The target is a DUF1877 family protein from Bacillales.

Target sequence: MGHDISSYNEMGQEIGYIRFTKGDMLAPLFYDLFDANEYYAGVSGTGEVATLPLIQIKKALAAYSKLQAKDFGNKGNQEFLLWQREEMAKFINSCLQTARKEGAVNVFFG

Starting binder sequence: GAEPIIRRLNQLPTPPEAMTGLRREIRDPKAELRAIVARRGSGGYDPERERELRAIIAALEALDLEWTPAFPAGLPLPKN

Every structure here is computed, and every effect on binding is a model's judgment of the interface rather than a measurement.

What does p.Leu33Tyr + p.Phe71Leu do to the starting binder? Leu33, in its second helix, has no steady contact with the target. Phe71, in the third, rests against the target's Glu79, Phe80 and Trp83, and its backbone hydrogen-bonds to target Asn77. The variant is far less likely to bind, by the model, and is dropped. No reliable pose emerges. Leucine may cover that aromatic patch poorly, though the added tyrosine could also be responsible.

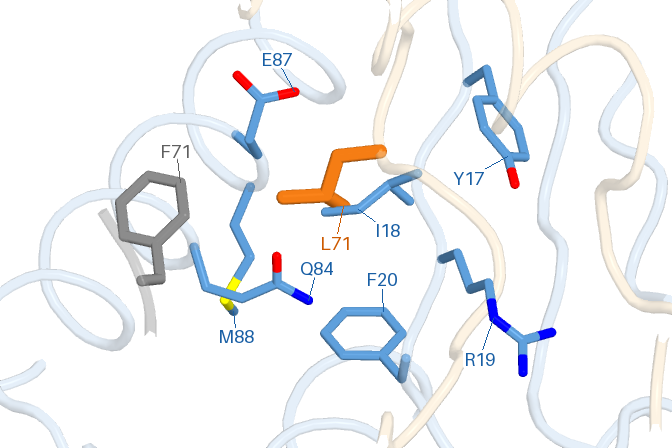
The p.Phe71Leu mutation laid onto the earlier pose near target Tyr17, Arg19 and Phe20, with the old side chain gray, the new one orange and target residues blue. In every panel, a dashed line is a polar contact in that particular model; only those that persist from model to model count as bonds in the text.

How about p.Ile26Asp + p.Thr68Trp? The binder's second-helix Ile26 leans on target Arg19, while third-helix Thr68 touches target Phe80 and bonds through its backbone to Asn77. The predicted loss is large, so the starting design stays. The model cannot place this variant with confidence. Aspartate might seem a natural partner for arginine, but it removes a nonpolar surface, and tryptophan may overfill the threonine's space.

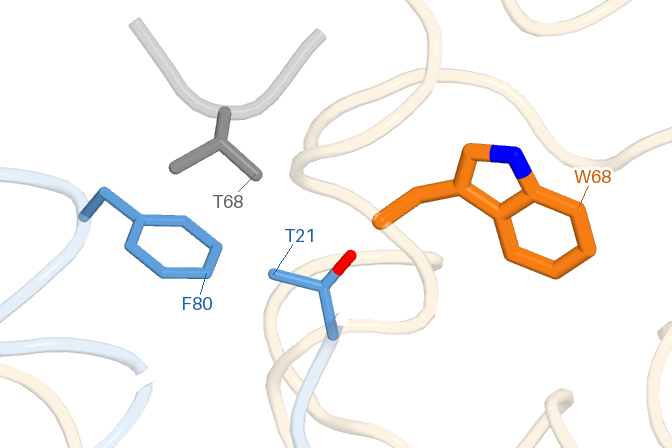
The p.Thr68Trp mutation laid onto the earlier pose, with target Thr21 and Phe80.

What comes of p.Gln11Ala + p.Gly21Ala, in the binder's first and second helices? Neither original residue touches the target steadily. The variant ranks better and becomes the best design so far. The alanines make no steady contacts either, but the pose shifts: binder Pro16 reaches target Glu79, while binder Phe71 loses Asn77, Glu79 and Trp83. The contacts do not explain the gain; alanine may stabilize the helices, especially where it replaces flexible glycine.

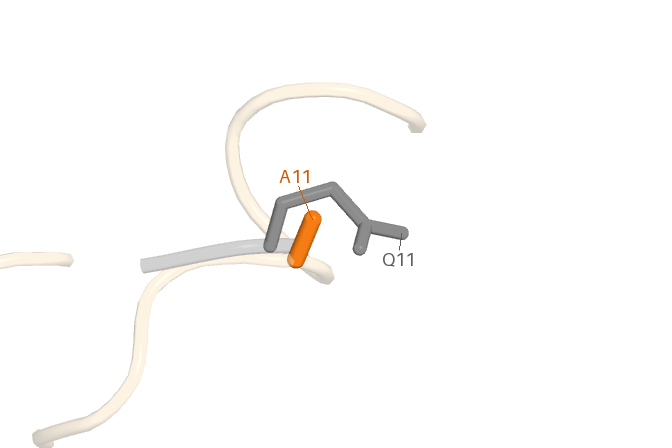
The p.Gln11Ala mutation, with the old binder laid onto the new pose and no target residue close enough to draw.

Where does p.Arg23Val + p.Pro76Ile lead? The binder's second-helix Arg23 hydrogen-bonds to target Tyr17, Gln84 and the backbone of Arg19, and lies against Arg19 and Trp83. Its Pro76, in a loop, has no steady partner. Binding is predicted to be much weaker, and both mutations are discarded. There is no dependable pose, but valine has neither the reach nor the side-chain hydrogen bonding of arginine, which makes it the likelier cause.

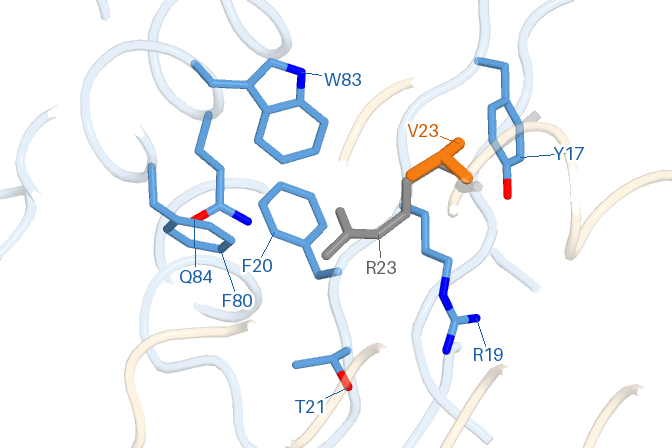
The p.Arg23Val mutation among target Tyr17, Arg19, Trp83 and Gln84.

What would you expect from p.Thr20Val + p.Lys30Tyr, both in the second helix? Binder Thr20 hydrogen-bonds to target Trp83, and binder Lys30 forms a salt bridge with target Asp4, close to the like-charged Arg19. This variant ranks far worse and is set aside. The model finds no convincing arrangement. Valine keeps threonine's shape without its hydroxyl, and tyrosine has no positive charge, so either lost polar interaction could matter.

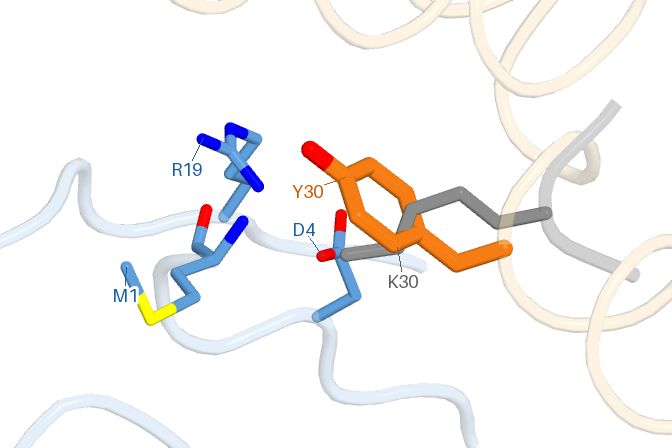
The p.Lys30Tyr mutation laid onto the earlier pose, with target Met1, Asp4 and Arg19.

And p.Arg23Leu + p.Lys30Arg? Binder Arg23 holds its hydrogen bonds along the target strand carrying Tyr17 and Arg19, and binder Lys30 pairs with target Asp4. The model again calls binding far less likely, so neither is kept. No trustworthy pose results. Since position 30 stays positive, suspicion falls on leucine, which cannot donate a side-chain hydrogen bond, although arginine's bulk at 30 is not cleared.

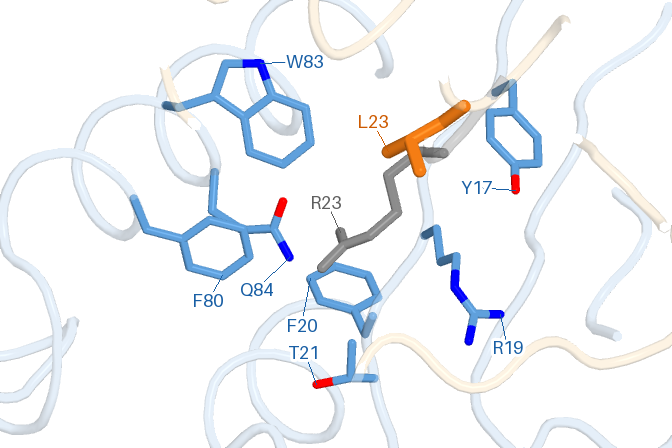
The p.Arg23Leu mutation among target Tyr17, Arg19, Trp83 and Gln84.

What happens with p.Pro16Val + p.Pro69Asp? The binder's second-helix Pro16 touches target Glu79, and its third-helix Pro69 sits against target Asn77 and Phe80. A large loss is predicted, and the best design so far stands. In a shifted pose, Val16 meets target Trp83 and Asp69 has no steady contact. Trading a rigid, nonpolar ring for an acid may be costly so near the target's Phe80 and acidic Glu79.

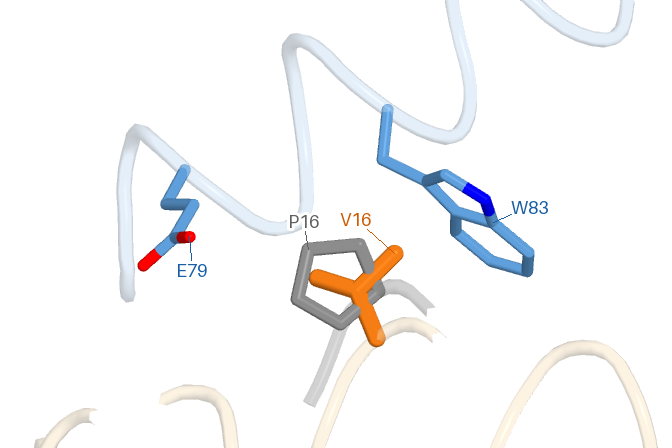
The p.Pro16Val mutation with target Glu79 and Trp83.

How does p.Pro16Val + p.Thr68Val compare? Binder Pro16 again starts on target Glu79, with binder Thr68 against target Thr21 and Phe80. This variant is predicted to bind more tightly, and both mutations carry forward. The pose moves, and Val16 only grazes target Trp83. Val68 keeps the threonine's partners, and the backbones of binder residues 68, 69 and 71 gain hydrogen bonds to target Asn77, which may explain the gain. Because Val16 is tolerated here, Asp69 looks the likelier cause of the previous loss.

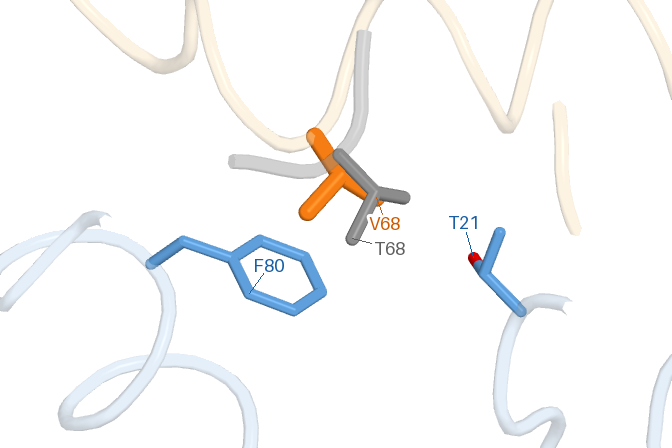
The p.Thr68Val mutation with target Thr21 and Phe80.

What follows from p.Val16Pro + p.Pro72Gln? Binder Val16 only brushes target Trp83, and Pro72, in the binder's third helix, touches target Glu79. Binding is more likely, by the model, making this the best design so far. The restored Pro16 contacts target Glu79 and Trp83, and binder Thr20 regains its bond to Trp83. Gln72 lies against target Phe80 and forms a backbone-to-backbone hydrogen bond with Asn77. Unlike proline, glutamine has a backbone NH to donate, which may help, though the credit cannot be divided.

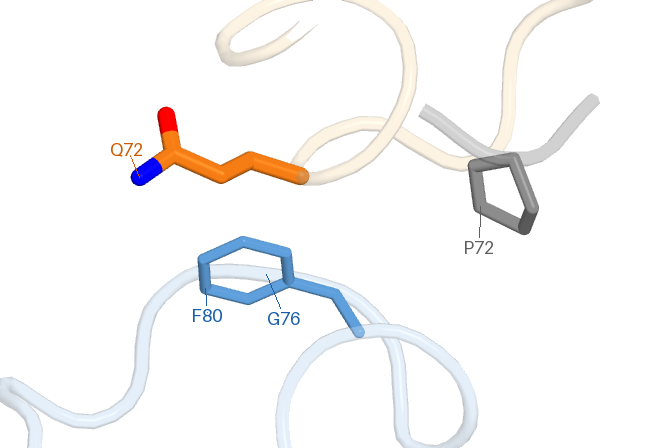
The p.Pro72Gln mutation, with the old binder laid onto the new pose, near target Gly76 and Phe80.

What do you make of p.Arg23His + p.Phe71Trp? Binder Arg23 bonds to the backbone of target Arg19 and touches Trp83, while binder Phe71 now covers target Glu79, Phe80 and Trp83 again. The ranking is essentially unchanged, and the variant is not adopted. His23 keeps the bond to Arg19 without the repulsion between two arginines. Trp71 keeps the packing and adds a hydrogen bond to Glu79. Each seems to preserve the essential chemistry, although a gain and a loss could be canceling.

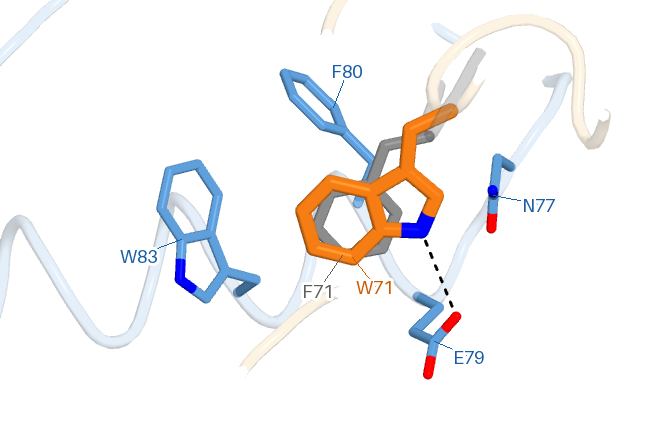
The p.Phe71Trp mutation with target Asn77, Glu79, Phe80 and Trp83.

What is the effect of p.Glu61Ala + p.Phe71Asp? The binder's third-helix Glu61 forms a salt bridge with target Arg19 and a hydrogen bond to the backbone of Met1, and its Phe71 occupies the aromatic patch. Predicted binding falls sharply, and the pair is rejected. The model settles on no clear pose. The variant both removes a charge pair and puts an acid where a ring met target Glu79, so either change could suffice.

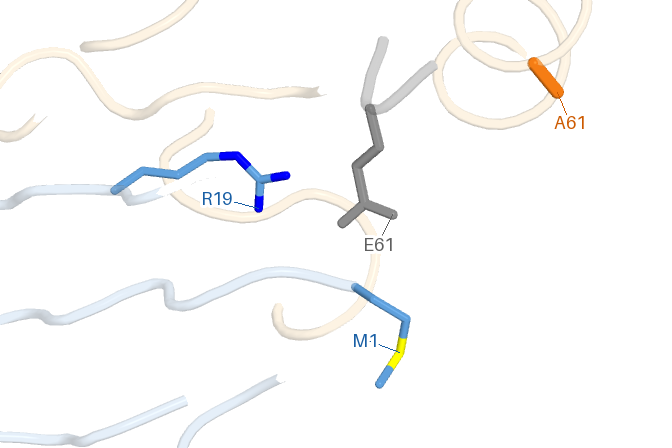
The p.Glu61Ala mutation laid onto the earlier pose, with target Met1 and Arg19.

Now suppose p.Arg23Phe + p.Phe71His: what then? Binder Arg23 bonds to the backbone of target Arg19, and binder Phe71 rests on target Glu79, Phe80 and Trp83. The variant ranks much worse and goes no further. Its placement is uncertain. Phenylalanine lacks the side-chain donor that arginine and histidine share at 23, while histidine at 71 may be too small and polar.

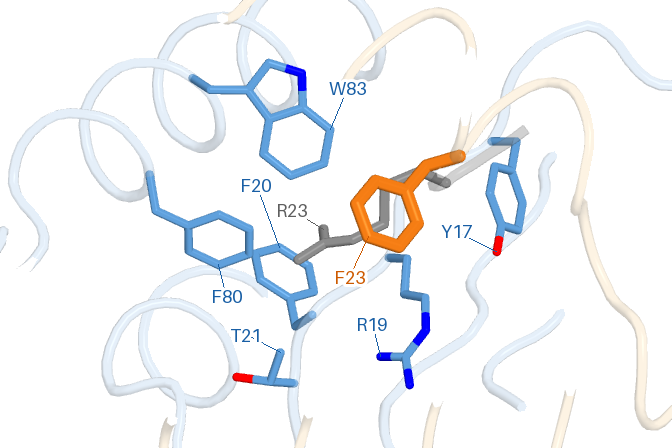
The p.Arg23Phe mutation among target Tyr17, Arg19, Phe80 and Trp83.

How does the second helix take p.Pro16Leu + p.Arg34Lys? Binder Pro16 touches target Glu79 and Trp83, and binder Arg34 lies on Phe108, in a target strand. The model predicts weaker binding, so the originals remain. Leu16 keeps only Trp83, and Lys34 just skims target Tyr8 and Phe108. Arginine's flat guanidinium may suit an aromatic neighbor better than lysine's tip, but both positions lose contact.

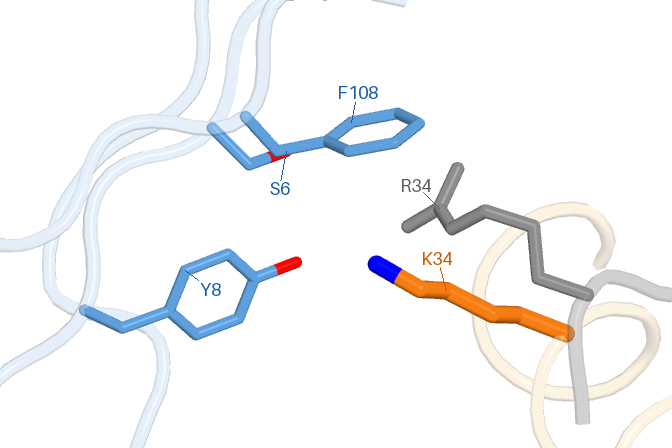
The p.Arg34Lys mutation with target Ser6, Tyr8 and Phe108.

What about p.Met19Trp + p.Arg34Gln? The binder's second-helix Met19 rests on target Trp83, and its Arg34 on target Phe108. The result is a large predicted loss, and neither is retained. Gln34 still touches Phe108. Trp19 spreads across target Glu79, Phe80 and Trp83, but binder Phe71 loses Glu79 and Trp83. The two rings may compete for one patch, though the missing charge at 34 could also count.

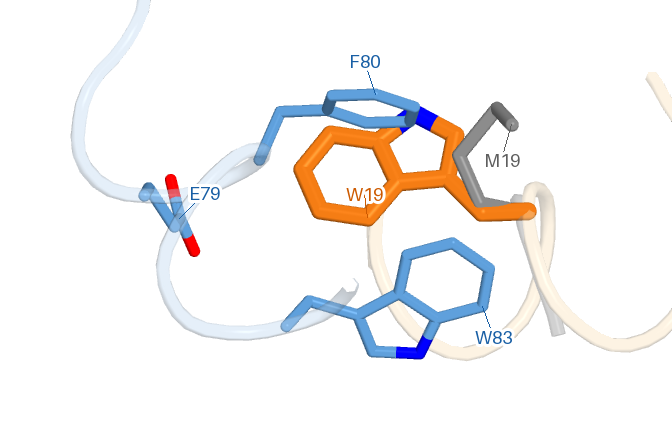
The p.Met19Trp mutation with target Glu79, Phe80 and Trp83.

How does p.Thr20Tyr + p.Phe71His fare? Binder Thr20 hydrogen-bonds to target Trp83, a residue that binder Phe71 also touches along with Glu79 and Phe80. By the model, this variant is much less likely to bind, and it is abandoned. Tyr20 lies against target Phe80 and Trp83 without the hydrogen bond, and His71 touches only Asn77 and Phe80. Binder Met19 also leaves Trp83, suggesting that the fit around this patch is disturbed.

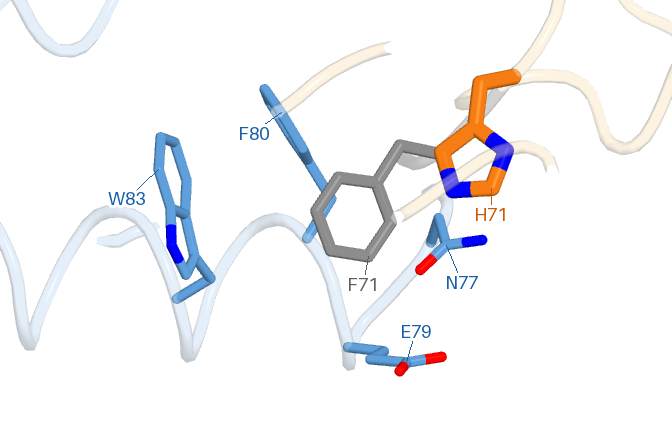
The p.Phe71His mutation with target Asn77, Glu79, Phe80 and Trp83.

What might p.Ile26Ala + p.Phe71Met bring? Binder Ile26 presses on target Arg19, and binder Phe71 on target Glu79, Phe80 and Trp83. It ranks far below the best design so far, which stays. No pose is predicted with assurance. Alanine may leave a gap beside Arg19, while methionine offers a flexible chain in place of a flat ring.

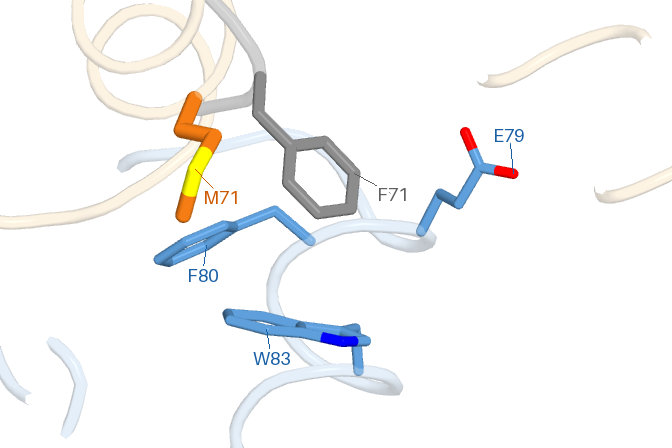
The p.Phe71Met mutation laid onto the earlier pose, with target Glu79, Phe80 and Trp83.

And with p.Glu61Gln + p.Phe71Met? Binder Glu61 bonds to target Met1 and Arg19, near the like-charged Asp4, and binder Phe71 holds its usual patch. Binding is predicted to weaken, and this pair is also left behind. Gln61 still touches Met1 and Arg19 but loses both polar bonds. Met71 keeps the ring's packing partners without the backbone bond to target Asn77. Those lost bonds may explain the decline, and the milder outcome suggests that Ala26 contributed to the previous one.

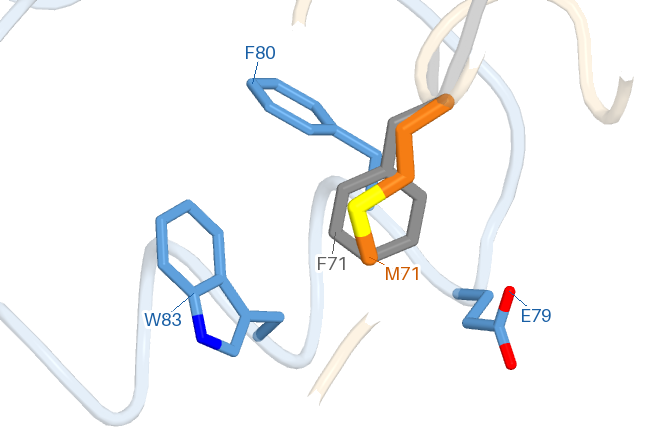
The p.Phe71Met mutation with target Glu79, Phe80 and Trp83.

What does p.Gly43Ser + p.Val68Thr do? Gly43, in a binder loop, has no steady target contact, and binder Val68 touches target Thr21. There is a predicted gain, and both mutations are kept. Ser43 stays clear of the target, and Thr68 keeps the same partner. Elsewhere, binder Leu65 meets target Lys22 and binder Gln72 gains a hydrogen bond to target Asp24. A small adjustment of the third helix may be responsible, but the mutated residues' own contacts do not explain it.

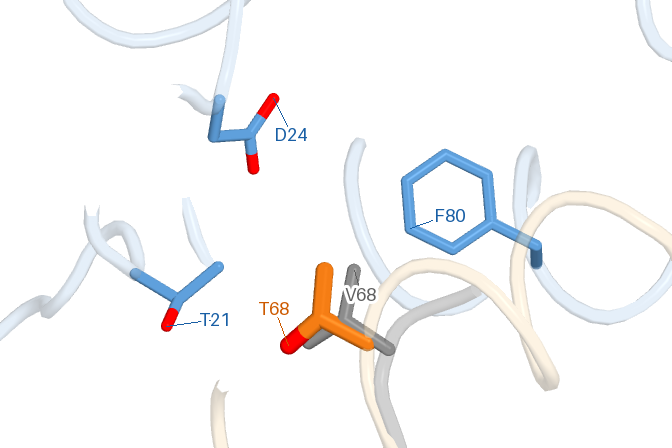
The p.Val68Thr mutation with target Thr21, Asp24 and Phe80.

This variant is the best overall, ranking far better than the start, with a confidently predicted interface. Positions 16 and 68 have reverted, leaving p.Gln11Ala + p.Gly21Ala + p.Gly43Ser + p.Pro72Gln.

Final binder sequence: GAEPIIRRLNALPTPPEAMTALRREIRDPKAELRAIVARRGSSGYDPERERELRAIIAALEALDLEWTPAFQAGLPLPKN

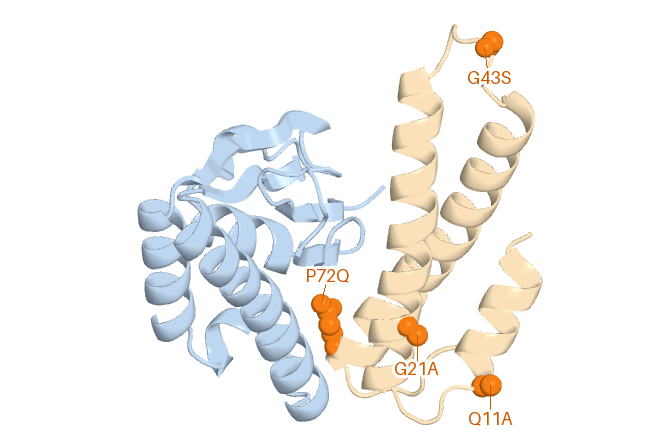
The whole final complex, with the target pale blue, the binder pale orange and side chains that differ from the start as orange spheres.

So what does this target want? Although the mutations all came in pairs, the predictions favor two complementary surfaces. Against the target's helical patch of Glu79, Phe80 and Trp83, they favor a large aromatic ring at binder position 71, phenylalanine or possibly tryptophan, supported by Pro16, Met19 and a hydrogen-bonding Thr20. Nearby, they favor a compact threonine or valine at 68, proline at 69, and glutamine at 72, reaching target Asp24.

Around the target's Arg19 and neighboring strands, the predictions favor a side-chain hydrogen-bond donor at binder position 23, arginine or histidine, and nonpolar bulk at 26. The binder's acids at 61 and 64 pair with target Arg19, its Arg27 and Lys30 with target Glu14 and Asp4, and its Arg34 meets target Tyr8 and Phe108.

The predictions disfavor variants with purely nonpolar residues at binder position 23, smaller or nonaromatic ones at 71, extra rings at 19, 20 or 68, acids at 26 or 69, or no charge at 30 or 61. They favor keeping these contacts intact while making small changes around them, including away from the interface.